Mutating a minibinder against a ribbon-helix-helix protein

The target is a ribbon-helix-helix domain-containing protein from Alphaproteobacteria, possibly a single domain of it: MIERTQTGVRISTSLLKVLKALAEKKDMSLGDLLEGIVLHAFEGRQPFSNDTLSVIEKLKDIYDCRLTSADSHLHPDQDE

The starting binder has 69 residues: GNSPELDQRTLDALEALVLAAIAWAEYVNENGDDPGDPRYQELGDATVDAAFDFLSAIADNPNFRFDDQ

Predicted structure:
């Protein structure tokens, strides 16, 4: 039995808090932040610097954001 | 007027884009920015696909606003 998650709604709440805080730290609007992400991707460049990744990780901890690459985690087989 | 289903699709696409972008950037942070690396290319392609999906969702939902979640 797969428990239905309100991923779109609940993930939006936590993720949006992280993104809003990130945008505020960078002194830009959320829309500008998202536009930057899209434009970097289309230019073939990853959109987040090491500094930005560090901030994102801290913000995820602060807002209890559970968004990870867990579903695309290659192999989390740390033990049998 | 806006459709709740279209808003939900836009938020889902936003999530997918941000997760892909984070995964791509994390890979580059650990492995370097090497365009010849197939893994770099794969992660970049996934982020571009998510960006197209996000833009498509916005185009289908022109009244979408972030200001009241």
């Amino acid at each position: 039995m797969i428990e239905r998650t309100q991923t779109g709604v609940r993930i939006s709440t936590s993720l949006l808090k992280v993104l809003k805080a990130l945008a505020e730290k960078k002194d830009m609007s959320l829309g500008d932040l998202l536009e930057g992400i899209v434009l970097h991707a289309f230019e073939g460049r990853q959109p987040f610097s090491n500094d930005t990744l560090s901030v994102i990780e801290k913000l995820k901890d602060i807002y209890d954001c559970r968004l990870t690459s867990a579903d695309s985690h290659l192999h989390p087989d740390q033990d049998e | 007027g806006n459709s709740p289903e279209l808003d939900q699709r836009t938020l889902d696409a936003l999530e997918a884009l941000v997760l892909a972008a984070i995964a791509w950037a994390e890979y580059v942070n650990e492995n370097g920015d090497d365009p010849g690396d197939p893994r770099y290319q794969e992660l970049g392609d996934a982020t571009v696909d998510a960006a197209f999906d996000f833009l498509s969702a916005i185009a289908d939902n022109p009244n979408f606003r972030f200001d009241d979640q």

The site is largely hydrophobic. The binder's first helix lies along target helix residues including L15, L19, I37 and L53, and against the target loop from G44 to F48. Its second helix covers target V38, A41 and F42. All structures and binding outcomes here are computed, and none is measured in a laboratory. Each design adds one mutation to the incumbent, the best binder so far.

Would T47K, in the binder's second helix, be a gain or a loss for binding?

Result: A large predicted loss. Binder T47 rests against target A41, whereas the lysine design yields no reliable bound arrangement. A long, charged side chain may not fit where the compact threonine does.

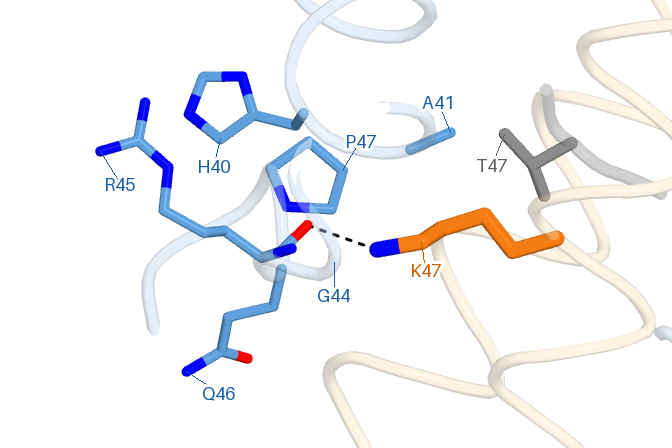
T47K with target H40, A41 and G44 to P47, showing the old side chain in gray, the new one in orange and target residues in blue. These views use one predicted model apiece and draw its polar contacts as dashes; some don't hold up in repeat predictions, and the text doesn't count them.

Could A25F, in the first helix, weaken the interaction?

Result: Yes, it is predicted to weaken it greatly. Binder A25 nestles among target Q46, F48 and L53. With phenylalanine the binder cannot be placed with confidence, which suggests too little room for a ring.

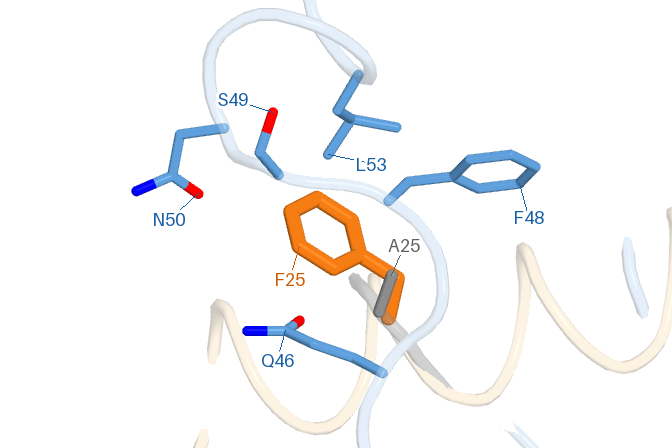
A25F with target Q46, F48, S49, N50 and L53.

Can I order A21I, in the first helix, without worrying about losing binding?

Result: No, predicted binding drops sharply. The methyl group of binder A21 meets target P47 and F48, and isoleucine leaves the complex uncertain. Its branched bulk probably holds the helix away from the target loop.

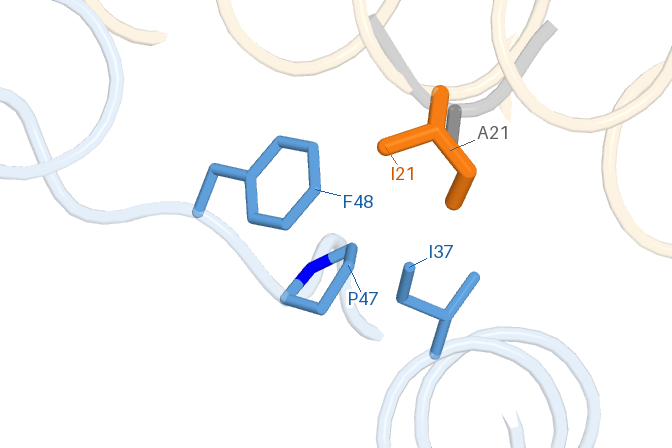
A21I with target I37, P47 and F48.

Would A25S be a gain or a loss?

Result: A predicted gain, and this design becomes the incumbent. Binder S25 keeps alanine's contacts with target Q46, F48 and L53 and adds a hydrogen bond to the F48 backbone. Serine seems small enough to fit where phenylalanine does not, while offering the loop a polar partner.

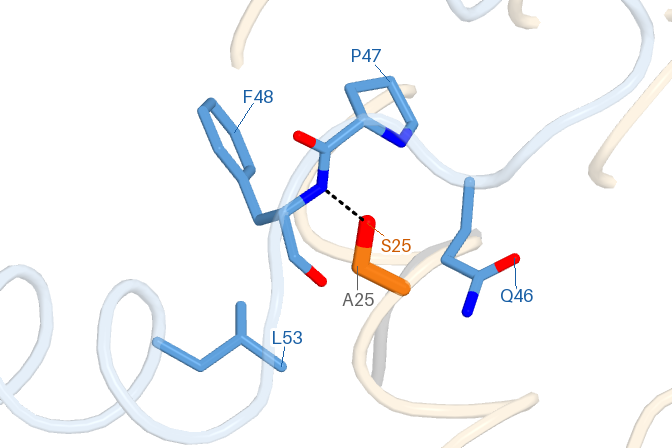
A25S with target Q46, P47, F48 and L53.

Could L19E, in the first helix, weaken the interaction?

Result: Unlikely; predicted binding stays similar, and the incumbent stands. Binder L19 leans on target L67, while glutamate finds no lasting partner. Elsewhere, binder N29 gains hydrogen bonds to target Q46 and the F48 backbone, which may offset the lost packing.

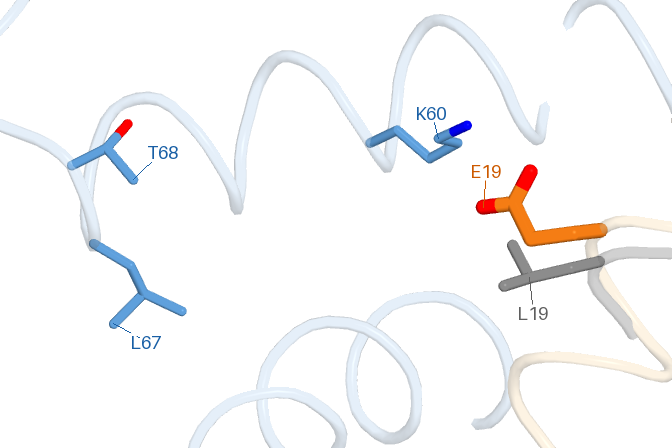
L19E with target K60, L67 and T68.

Can I order F52I, in the second helix, without losing binding?

Result: Yes, binding is expected to hold steady, though the mutation is not kept. Isoleucine meets target F42 as phenylalanine does, and binder L11 picks up target S12. An aromatic ring appears unnecessary here.

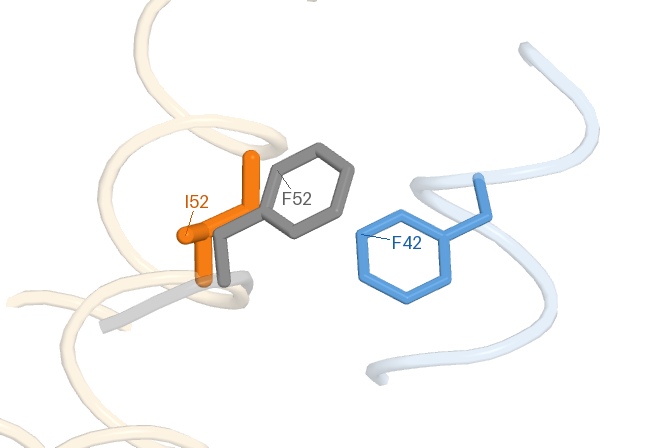
F52I with target F42.

Would F52M help or hurt binding?

Result: Neither, by prediction, so binder F52 stays. Methionine also lies against target F42. With aromatic, branched and flexible side chains faring alike, hydrophobic character may matter more than shape.

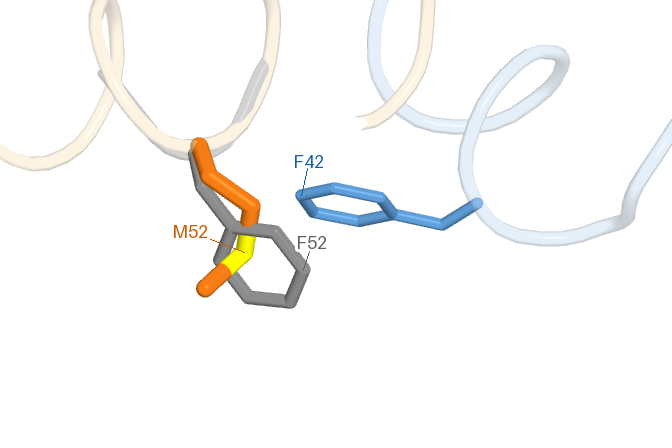
F52M with target F42.

Could L19Y weaken the interaction?

Result: Unlikely; modelled binding is much the same, and the incumbent is unchanged. Leucine's contact with target L67 gives way to a tyrosine that only grazes target T68. Together with L19E, this suggests that the position contributes little.

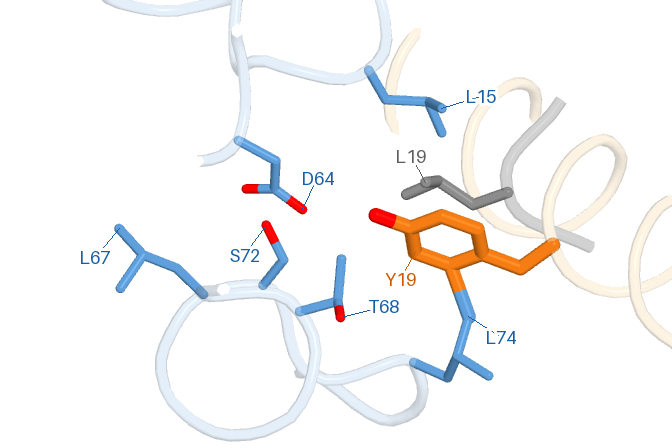
L19Y with target L15, D64, L67, T68, S72 and L74.

Can I order W24T, in the first helix, and keep binding?

Result: No, predicted binding falls steeply. Binder W24 spreads across target A41, G44, R45, Q46 and P47, and with threonine no dependable complex emerges. So small a side chain presumably cannot replace the broad indole surface.

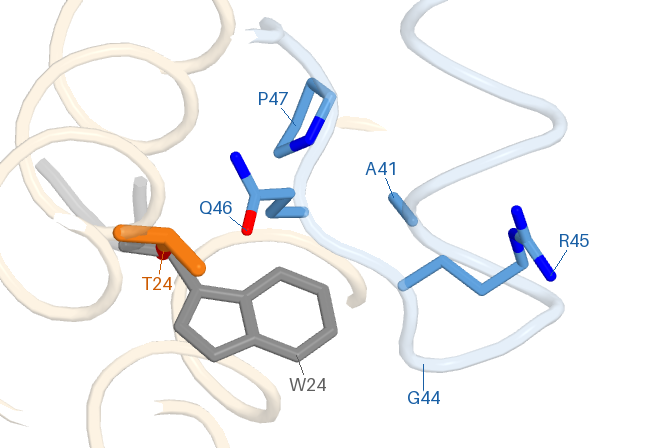
W24T with target A41 and G44 to P47.

Would E15D, in the first helix, be a gain or a loss?

Result: Neither one is predicted, and it is not adopted. Binder E15 sits against target L15, while the shorter aspartate, with the same charge, only brushes target T13 and L15. Binder L19 shifts from target L67 to L15, and binder I22 reaches target I56, perhaps compensating.

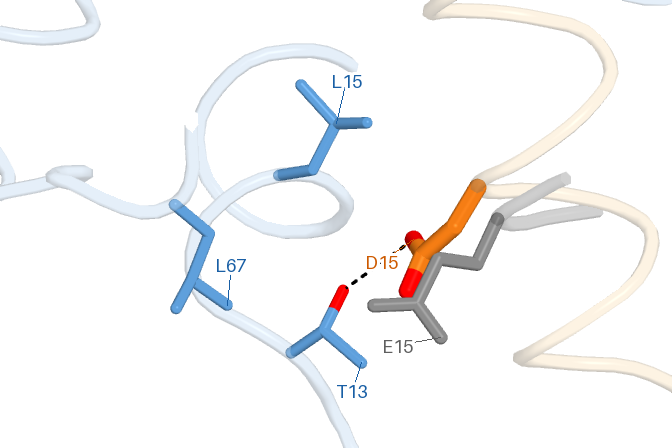
E15D with target T13, L15 and L67.

Could D68F, in the binder's tail, weaken the interaction?

Result: Unlikely; computed binding stays level, and the incumbent remains. Aspartate skims target L30, and phenylalanine just as lightly skims target L16, while binder L11 gains contact with target S12. A hydrophobic ring probably offers little unless it is buried.

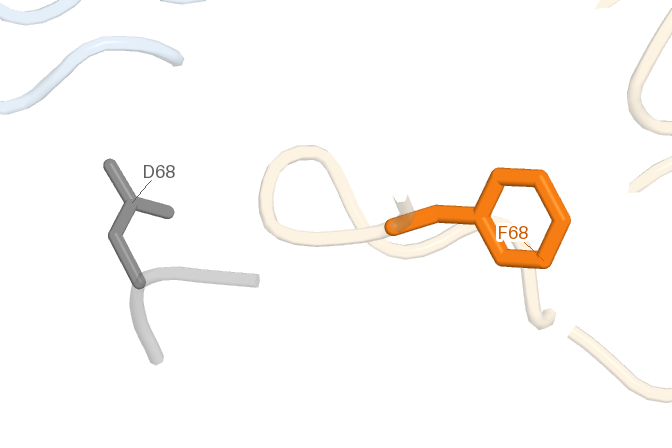
D68F, with the old binder laid onto the new pose and no target residue near enough to draw.

Can I order V28L, in the first helix, without sacrificing binding?

Result: Yes, binding is predicted to hold, but binder V28 is retained. Both side chains contact target Q46. The backbone of binder S25 gains a hydrogen bond to that glutamine, while binder W24 loses target R45 and Q46, so the changes may cancel.

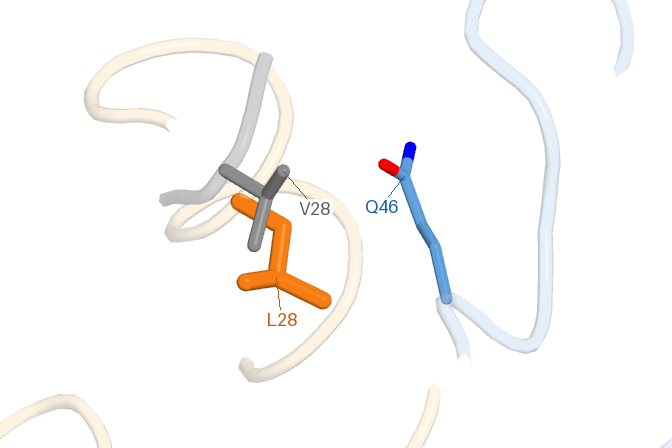
V28L with target Q46.

Would A20R, in the first helix, be a gain or a loss?

Result: A predicted gain, and it joins A25S in the incumbent. Neither alanine nor arginine makes a consistent target contact in this comparison. Binder N29 gains a hydrogen bond to the target F48 backbone, and binder Q69 settles against target L16. The benefit may be indirect, as the arginine's own contacts do not explain it.

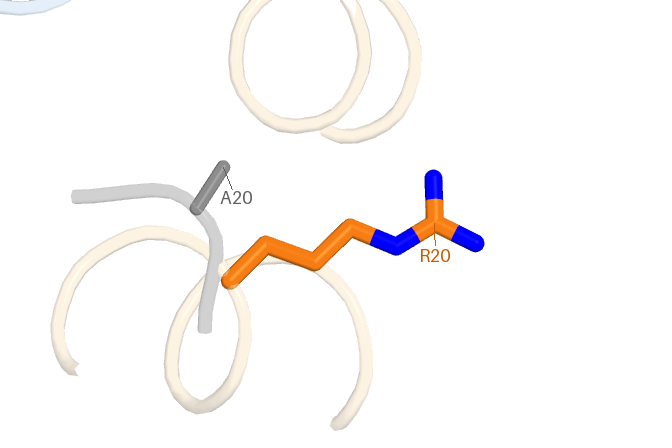
A20R, with no target residue near enough to draw.

Could I22L, in the first helix, weaken the interaction?

Result: Unlikely; it is expected to stay similar, and binder I22 is kept. Both isomers touch target F48 and I56, so either shape seems to suit this hydrophobic patch. Binder N29 loses its hydrogen bond to the target F48 backbone at no evident cost.

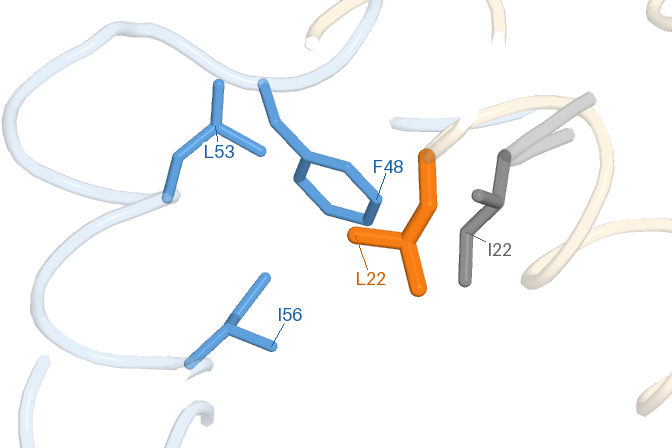
I22L with target F48, L53 and I56.

Can I order L17I, in the first helix, without worrying about binding?

Result: No, predicted binding drops. Binder L17 presses on target I37, and isoleucine reaches both I37 and V38, so lost contact is not the explanation. Branching next to the backbone may suit the helix or its packing less well.

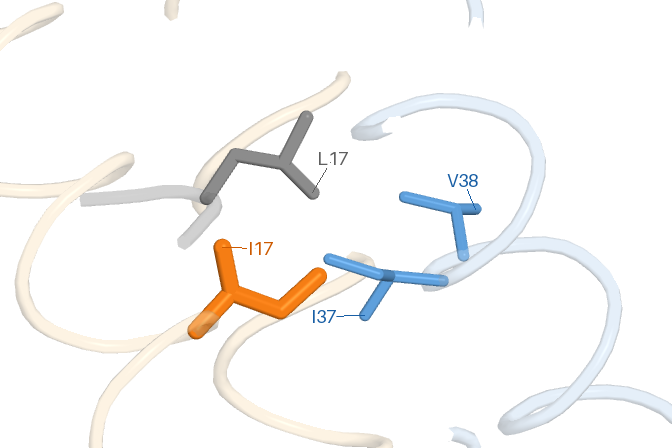
L17I with target I37 and V38.

Would Y40W, in the second helix, be a gain or a loss?

Result: A predicted gain, making this design the incumbent. Binder Y40 hydrogen-bonds to the backbone of target G44, which tryptophan hardly touches. Binder S25 also loses contact with target Q46, and binder N29 loses its bond to the target F48 backbone. These contacts do not account for the improvement.

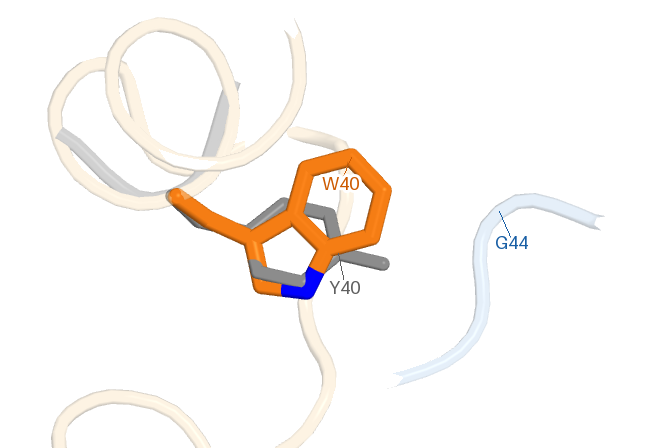
Y40W with target G44, the old binder laid onto the new pose.

The best design overall carries A20R, A25S and Y40W. Its interface is modelled with confidence, and it is predicted to bind far better than the start: GNSPELDQRTLDALEALVLRAIAWSEYVNENGDDPGDPRWQELGDATVDAAFDFLSAIADNPNFRFDDQ

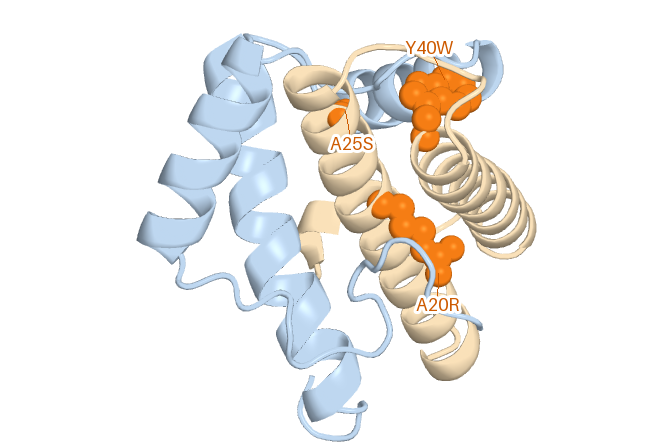
The final complex, with the target in pale blue, the binder in pale orange and the side chains changed by A20R, A25S and Y40W as orange spheres.

What does this target want from a binder? The predictions favor a close fit to the target loop from G44 to F48: a broad aromatic at binder position 24, a small side chain at 21, and a small hydrogen-bonding one, serine, at 25. Hydrophobic packing extends the interface, with binder L14, L17, V18 and I22 along target L15, L19, L34, I37, F48 and I56, and binder V48, A51 and L55 over target V38, A41 and F42. Of these binder residues, only L17 and I22 are varied, and leucine is preferred to isoleucine at 17.

The predictions also favor arginine at binder position 20, which rests on target L74 in the final complex, and tryptophan at 40, though the reasons are uncertain. Binder positions 22 and 52 accept the other hydrophobic residues tried, and 15, 19, 28 and 68 tolerate their mutations without gain. The changes to avoid most are bulk at 21 or 25, a small replacement for the tryptophan at 24, and lysine at 47.